Target, obscurin-like protein 1 from Percomorphaceae: MGDNKPGGIIAAAKNRLQVVRGLEDVEVPECESCTFEVTLNLAYIEGVWTRDGMQLKSKPNCRISMHGKKHSLILNRVALGDAGQFSFQANGIQTAGRLSVRGKVTQ

Starting antibody Fv, numbered sequentially along each chain: VH: DVQLQESGPSLVKPSQTLSLTCSVTGDSFSRNDWSWIRKFPGNRLEYMGYVYSSGDTDYNPSLKSRISITRDTSKNQYYLDLNSVTTEDTATYYCANMAKYYWGQGTLVTVSA VL: DIVLTQSPATLSVTPGNSVSLSCRASQSVSNFLHWYQQKSHESPRLLIKYASTLLSGIPSRFSGSGSGTDFTLSINSVETEDFGMYFCQQLSTEVLTFGGGTKLEIK

Here is the predicted structure of the unmutated complex.
């Protein structure tokens, strides 16, 4: 039958915040939208988004939201200057992904 | 201003389905999750679950066999269906957004023969 | 599920005096604990998030402390508008749970 593990270890793992689906590297054409999404194992745990180490705040062209276990960052009209390493951090966990922006229209 | 308003019957018979509607105004329905929470007599609160704007759900395991939470994005509404109710389901039912801390005013539903 | 035990069940206080409300968790919830107020015929209102962070618009006489399993909501110089129910809520597990509440009433 199923094996019993020490309850303390199982309880600690159950309460531990973990990244279920993290950020990945993406390339997006200039002027198009980009979505970063993180899924955690616990709901409604606030975190901090950064680009190249600088904290991001929600604004019309950079919308940050939290829905249950999911955290999203949406860039509506990506500019070349938006490129960089994006990260999400919360209570001892971190995930990161690089945004590369492709200039297409003016080439 | 965000407002959440519960509506539905105040009396339901045992073994029937309890069905409630939450109407949302003042915020975008998309990219939000919408929850149901109930308060029993004696002030015990229970988180029931949510529906995300995509239609995905997450339910309290204690209710998973009986609960359905759905939404209609064109009406800015989401719904609770709780099957096979008993008198122990008598409670004040709240719609809520647990990420933004919005709560409705609550609606008392009594389950009685 | 994590059980939150609030004490006392009822607390009688004369306006102007200070009080402390206790919330004790059956296992560690780190700082993943919120405090709500619910007055008669009103919806719950969030006062404190993550054990100690006061929400904007909440009077500074409210404060929260604790981590792990023992948490306290303090009200310095209780005002008549403060009477009502107080609930703690944890978000350290997949199922959000609430305490049984403390009724704050006039002495």
């Amino acid at each position: 039958m199923g094996d019993n593990k020490p309850g303390g270890i199982i309880a600690a793992a159950k309460n531990r915040l973990q990244v279920v689906r993290g950020l990945e590297d993406v390339e997006v054409p200039e002027c198009e939208s980009c979505t970063f999404e993180v899924t955690l194992n616990l709901a409604y745990i606030e975190g901090v988004w950064t680009r190249d180490g600088m904290q991001l705040k929600s604004k019309p062209n950079c919308r940050i939201s939290m829905h249950g276990k999911k955290h999203s960052l949406i860039l509506n009209r990506v500019a070349l200057g938006d490129a960089g390493q994006f990260s999400f951090q919360a209570n001892g966990i971190q995930t990161a992904g690089r945004l590369s922006v492709r200039g297409k229209v003016t080439q | 201003d965000v407002q959440l308003q519960e509506s539905g019957p105040s009396l339901v018979k045992p073994s029937q389905t309890l069905s409630l509607t939450c109407s949302v105004t003042g915020d975008s329905f998309s990219r939000n999750d919408w929850s149901w929470i109930r308060k029993f007599p004696g002030n015990r609160l229970e988180y029931m679950g949510y529906v995300y704007s995509s239609g995905d759900t997450d339910y309290n395991p204690s209710l998973k066999s009986r609960i359905s939470i759905t939404r209609d994005t064109s009406k800015n509404q989401y719904y609770l269906d709780l099957n096979s109710v008993t008198t122990e389901d008598t409670a004040t039912y709240y719609c809520a957004n647990m990420a933004k801390y919005y709560w409705g005013q609550g609606t008392l539903v009594t389950v009685s023969a | 599920d994590i059980v939150l035990t609030q004490s006392p069940a009822t607390l009688s206080v004369t306006p102007g005096n200070s009080v402390s409300l206790s919330c004790r968790a059956s296992q560690s919830v780190s700082n993943f604990l919120h405090w709500y107020q619910q007055k008669s015929h009103e919806s719950p209102r969030l006062l404190i998030k993550y054990a100690s962070t006061l929400l904007s618009g909440i009077p500074s006489r409210f404060s929260g402390s604790g981590s792990g399993t023992d948490f306290t909501l303090s009200i310095n110089s209780v005002e008549t508008e403060d009477f009502g129910m107080y609930f703690c809520q944890q978000l350290s597990t997949e199922v959000l749970t609430f305490g049984g509440g403390t009724k704050l009433e006039i002495k």

All structures and shifts in binding here are computed predictions, not measurements.

## Variant 1

VL Ser92 grazes target Asn15 and Leu42. Does VL p.Ser92Gly confer improved recognition of the target?

Prediction: Yes, recognition improves greatly, and this variant becomes the incumbent. Glycine grazes the same residues, while VL Tyr50 gains contact with target Ile45. Losing the side chain may relieve crowding or let the loop bend more favorably.

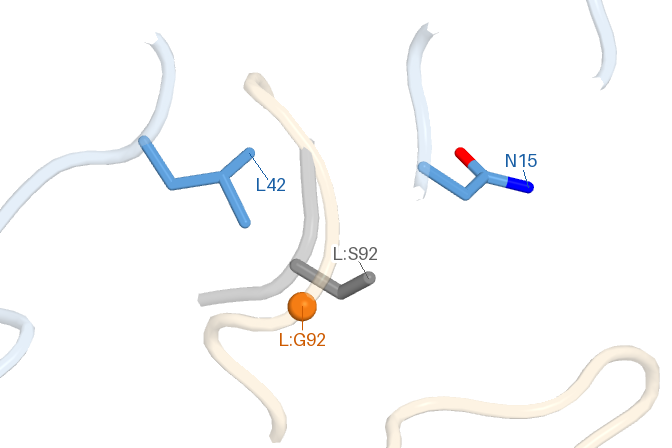
VL p.Ser92Gly near target Asn15 and Leu42, with the old side chain gray, the new orange and target residues blue. Throughout, dashed lines are the polar contacts of just the one model drawn; the text goes by what most predictions agree on, which may be fewer bonds.

## Variant 2

VL Tyr50 hydrogen-bonds to the backbone of target Tyr44 and Glu46 and rests against Ile45 and Glu46; VL Gly92 grazes target Asn15 and Leu42. Does VL p.Tyr50Gly/p.Gly92Ser improve binding?

Prediction: No, it makes binding much worse. VL Gly50 holds no steady contact, and VL Glu94 loses its salt bridge to target Lys69. Removing the ring and restoring serine may both contribute.

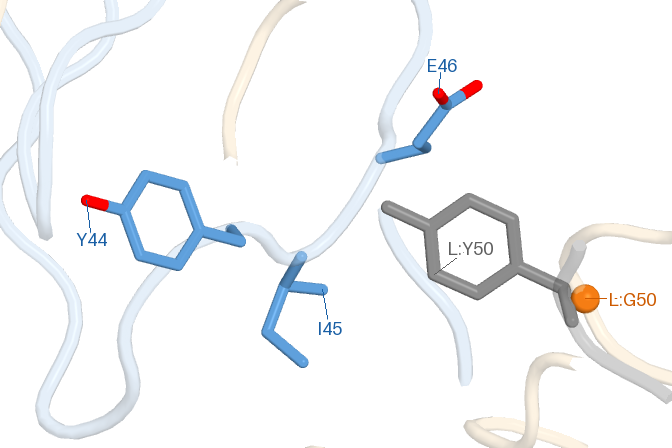
VL p.Tyr50Gly near target Tyr44, Ile45 and Glu46.

## Variant 3

VH Tyr101 brushes target Glu46, and VL Leu96 lies against target Tyr44. With VH p.Tyr101His/VL p.Leu96Gly, is binding stronger or weaker?

Prediction: Much weaker. No reliable bound arrangement emerges, so contacts cannot show which change is responsible.

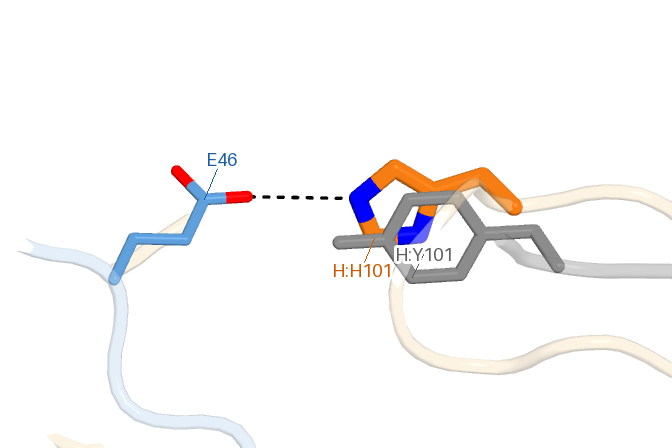
VH p.Tyr101His near target Glu46.

## Variant 4

VH Asn32 has no lasting target contact, while VH Ala99 meets target Tyr44. Does VH p.Asn32Glu/p.Ala99Val confer improved recognition?

Prediction: Yes, recognition improves, and both changes carry forward. VH Val99 reaches target Met66 as well as Tyr44, which gains contact with VH Tyr50 and loses its packing with VL Leu96. VH Glu32 makes no steady contact. Valine plausibly fills a hydrophobic patch better, though its effect is not isolated.

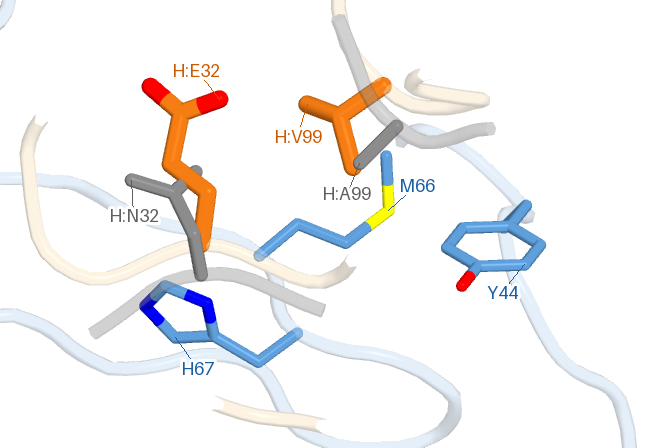
VH p.Asn32Glu/p.Ala99Val with target Tyr44, Met66 and His67.

## Variant 5

VH Asp33 hydrogen-bonds to target Tyr44 and the Gly68 backbone, nestling against Tyr44 and His67. VL Ser30 has no steady contact. Does VH p.Asp33Ser/VL p.Ser30Gly improve binding?

Prediction: No, binding becomes much worse. VH Ser33 retains only its contact with target His67, and VL Gly30 stays unengaged. The shorter, neutral serine probably cannot replace the carboxylate's hydrogen bonds, and a new bond from VH Tyr47 to target Tyr44 does not rescue the variant.

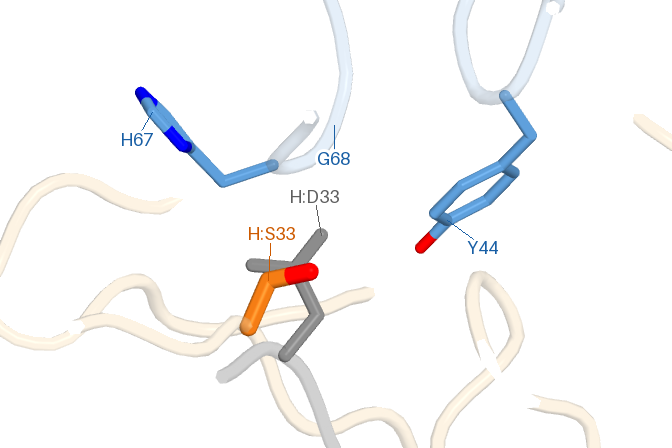
VH p.Asp33Ser near target Tyr44, His67 and Gly68.

## Variant 6

VL Gly92 lightly touches target Asn15 and Leu42. Pick the word for binding with VL p.Gly92Glu: stronger or weaker?

Prediction: Far weaker, with no dependable model of the complex. A long, charged side chain may not fit the space or backbone shape that glycine allows.

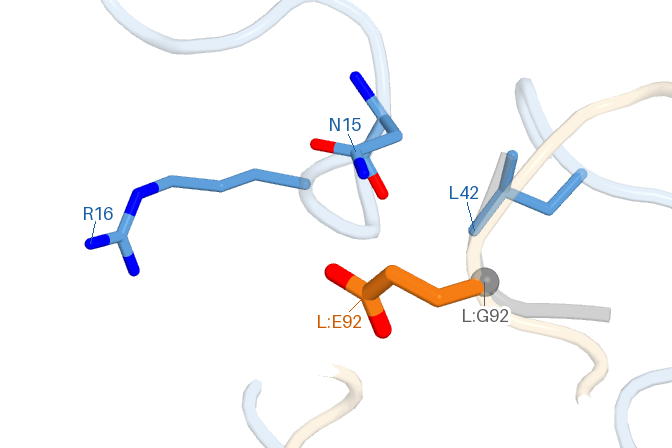
VL p.Gly92Glu near target Asn15, Arg16 and Leu42.

## Variant 7

VH Tyr52 leans on target His67. Does VH p.Tyr52Leu confer improved recognition?

Prediction: No; recognition is essentially unaffected, and the incumbent stays. Leucine keeps the contact, suggesting that an aromatic ring is unnecessary here. VH Asp33 trades packing against target Tyr44 for a hydrogen bond to target His67.

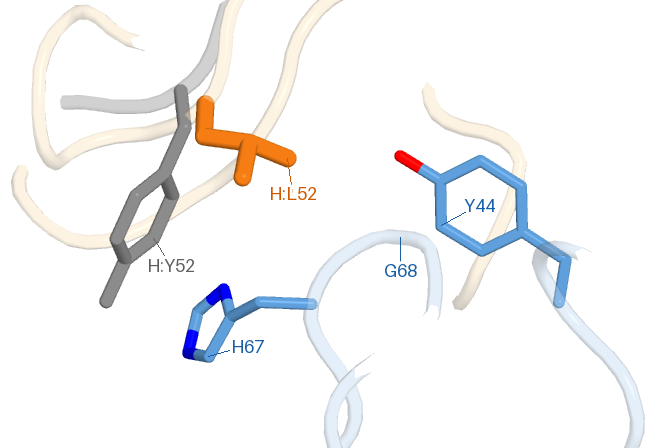
VH p.Tyr52Leu near target Tyr44, His67 and Gly68.

## Variant 8

VH Asp33 engages target Tyr44, His67 and Gly68, while VH Asp58 skims target Lys69. Does VH p.Asp33Pro/p.Asp58Asn improve binding?

Prediction: No, it makes binding much worse, and the antibody cannot be placed with confidence. Proline lacks aspartate's hydrogen-bonding side chain and may distort the loop, while asparagine removes a negative charge near the lysine. Either could matter.

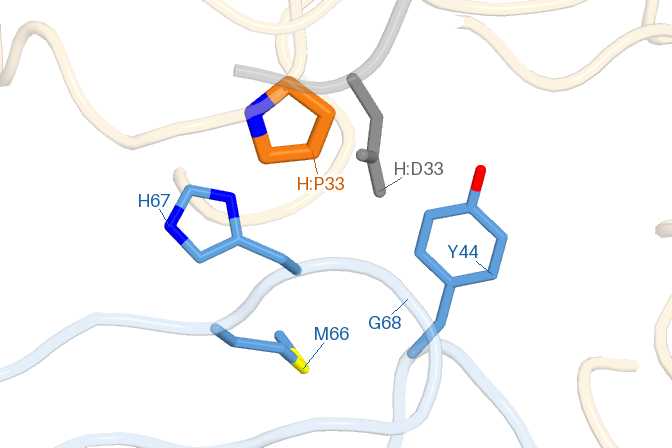
VH p.Asp33Pro near target Tyr44, Met66, His67 and Gly68.

## Variant 9

VH Tyr52 contacts target His67, and VL Leu96 now only brushes target Tyr44. With VH p.Tyr52Arg/VL p.Leu96Glu, is binding stronger or weaker?

Prediction: Much weaker. Arginine still meets target His67, glutamate grazes target Ala43, and VL Tyr50 loses target Ile45. Bringing unpaired charges into the interface may be costly, but neither change is tested alone.

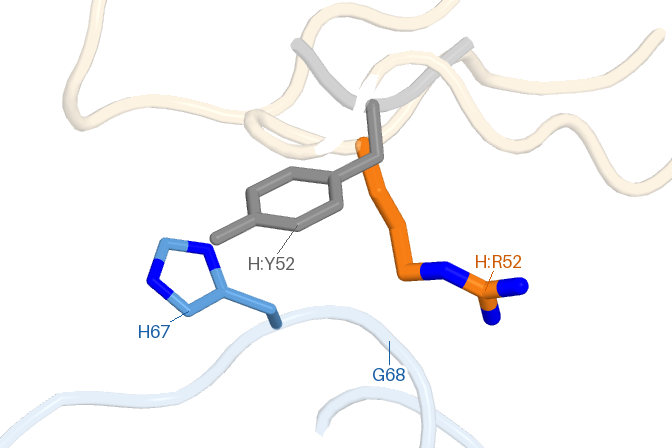
VH p.Tyr52Arg near target His67 and Gly68.

## Variant 10

VL Gly92 sits just within reach of target Asn15 and Leu42. Does VL p.Gly92Ser alone confer improved recognition?

Prediction: No, recognition worsens sharply. Serine grazes the same residues, but contacts vanish elsewhere: VH Tyr50 with target Tyr44, VL Tyr50 with target Ile45, and VL Gln27 with target Asn15. This suggests that glycine helps seat the wider interface.

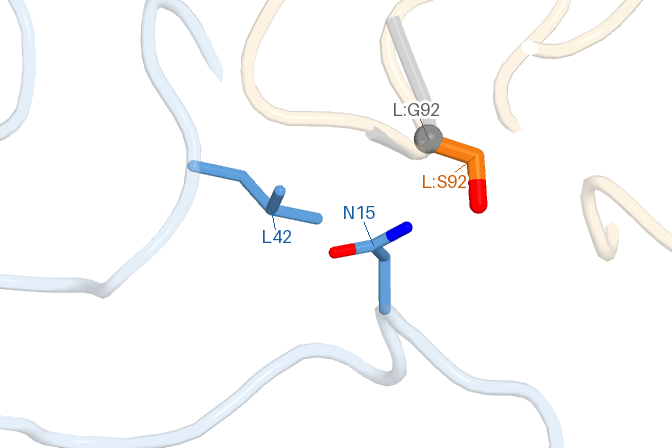
VL p.Gly92Ser near target Asn15 and Leu42.

## Variant 11

VL Phe32 covers target Leu17, Leu42, Ile45 and Asn91; VL Tyr50 bonds to the target backbone at Tyr44 and Glu46. Does VL p.Phe32Leu/p.Tyr50Arg improve binding?

Prediction: No, it is roughly neutral, and the incumbent stays. Leucine keeps only target Ile45 and Asn91. Arginine gives up the backbone bonds but forms a salt bridge with target Glu46, and VH Asp58 gains one with target Lys69, perhaps offsetting the losses.

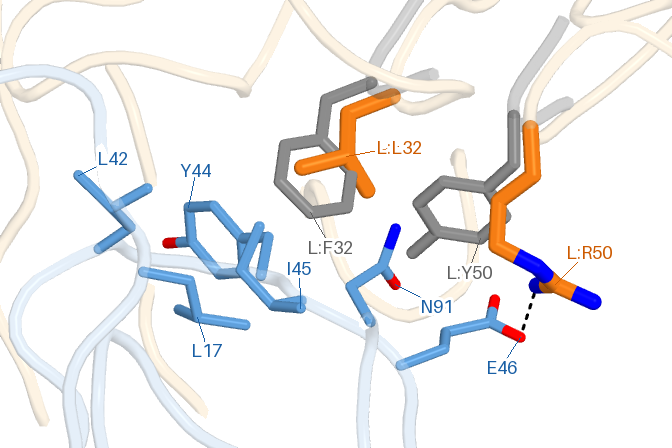
VL p.Phe32Leu/p.Tyr50Arg with target Leu17, Leu42, Tyr44, Ile45, Glu46 and Asn91.

## Variant 12

VH Tyr52 rests on target His67, and VL Asn31 hydrogen-bonds to target Asn91. Pick the word for binding with VH p.Tyr52Ile/VL p.Asn31Val: stronger or weaker?

Prediction: Stronger, making this the incumbent. Isoleucine keeps target His67, while valine only skims target Asn91. New hydrogen bonds join VH Glu32 to target His67 and VH Ser35 to target Tyr44. The gain may come from this closer VH fit, though neither change can claim it alone.

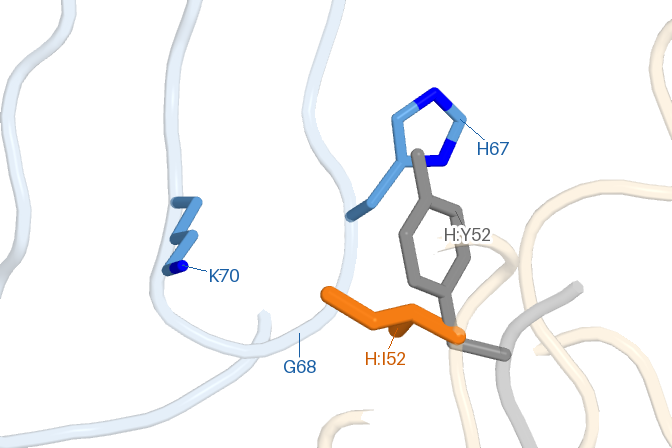
VH p.Tyr52Ile near target His67, Gly68 and Lys70.

## Variant 13

VL Tyr50 lies across target Ile45 and Glu46, bonding to the target backbone at Tyr44 and Glu46. Does VL p.Tyr50Arg alone confer improved recognition?

Prediction: No, recognition worsens. Arginine forms a salt bridge with target Glu46 but loses the backbone bonds and the Ile45 contact. That trade appears unfavorable here; in variant 11, the accompanying change or different incumbent may mask its cost.

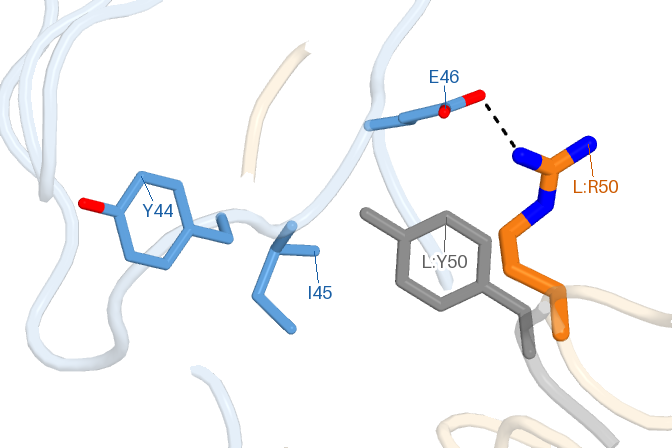
VL p.Tyr50Arg near target Tyr44, Ile45 and Glu46.

## Variant 14

VH Phe29 brushes target His67, and VH Tyr50 presses against target Tyr44 and Gly68. Does VH p.Phe29Glu/p.Tyr50Arg improve binding?

Prediction: No, it is about neutral, and neither change is kept. Glutamate grazes target Arg63 and His67. Arginine preserves the tyrosine's contacts but brings positive charge near target Lys69. Added packing by VL Leu91 and VL Glu94 may balance that repulsion.

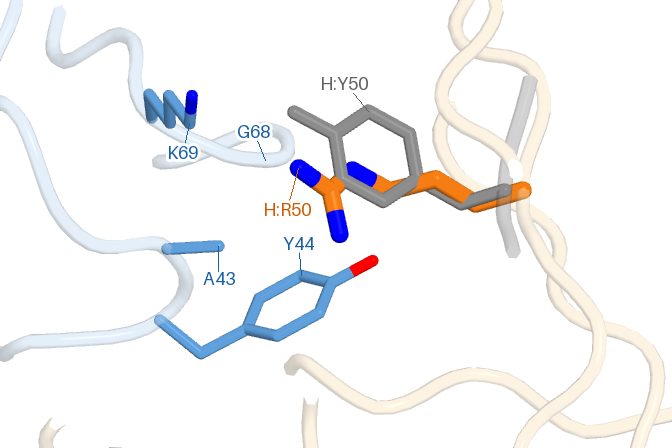
VH p.Tyr50Arg near target Ala43, Tyr44, Gly68 and Lys69.

## Variant 15

Framework residue VL Lys49 forms a salt bridge with target Glu46. With VL p.Lys49His, is binding stronger or weaker?

Prediction: Weaker. Histidine, shorter and mostly uncharged, scarcely reaches target Glu46. The broken salt bridge is a likely cause, and the target contacts of VH Glu32 and VH Ser35 also disappear.

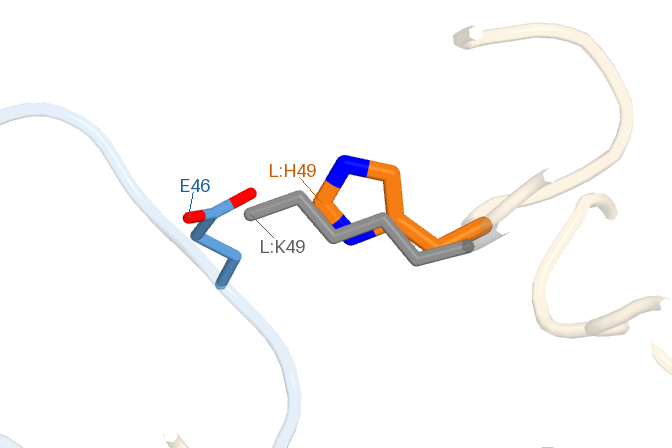
VL p.Lys49His near target Glu46.

## What the predictions favor

The best design is variant 12, carrying VH p.Asn32Glu/p.Tyr52Ile/p.Ala99Val and VL p.Asn31Val/p.Ser92Gly. It has a confidently modelled interface and is predicted to bind far better than the start.

Final sequence: VH: DVQLQESGPSLVKPSQTLSLTCSVTGDSFSREDWSWIRKFPGNRLEYMGYVISSGDTDYNPSLKSRISITRDTSKNQYYLDLNSVTTEDTATYYCANMVKYYWGQGTLVTVSA VL: DIVLTQSPATLSVTPGNSVSLSCRASQSVSVFLHWYQQKSHESPRLLIKYASTLLSGIPSRFSGSGSGTDFTLSINSVETEDFGMYFCQQLGTEVLTFGGGTKLEIK

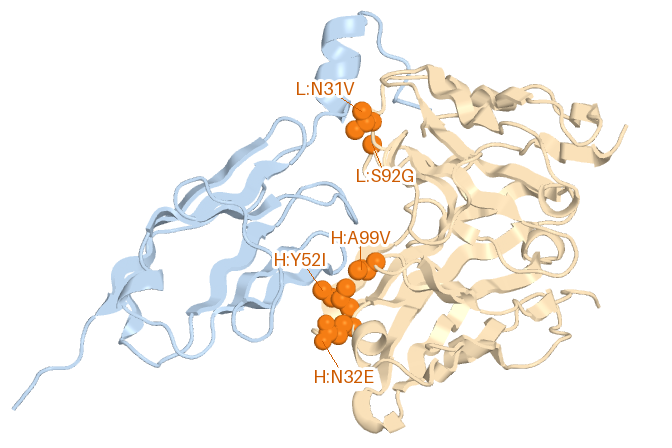
The final complex, with the target pale blue, the antibody pale orange and side chains that differ from the start as orange spheres.

The predictions favor a binder that surrounds target Tyr44, with hydrogen bonds from VH Asp33 and VH Ser35 and hydrophobic packing from VH Tyr50, Met98 and Val99. The neighboring target Ile45 and Glu46 suit nonpolar bulk at VL 32, a backbone-bonding tyrosine at VL 50 and a long, positive side chain at VL 49. Target His67 accepts an aliphatic partner at VH 52, while VH Asp58 and VH Asp56 complement target Lys69 and Lys70.

The clearest preference is glycine at VL 92, despite its scant direct contact. The predictions argue against serine or glutamate there, and against surrendering the bonds of VL Lys49 or VL Tyr50. Replacing VH Asp33 or VL Leu96 also looks risky, though that evidence comes only from paired changes.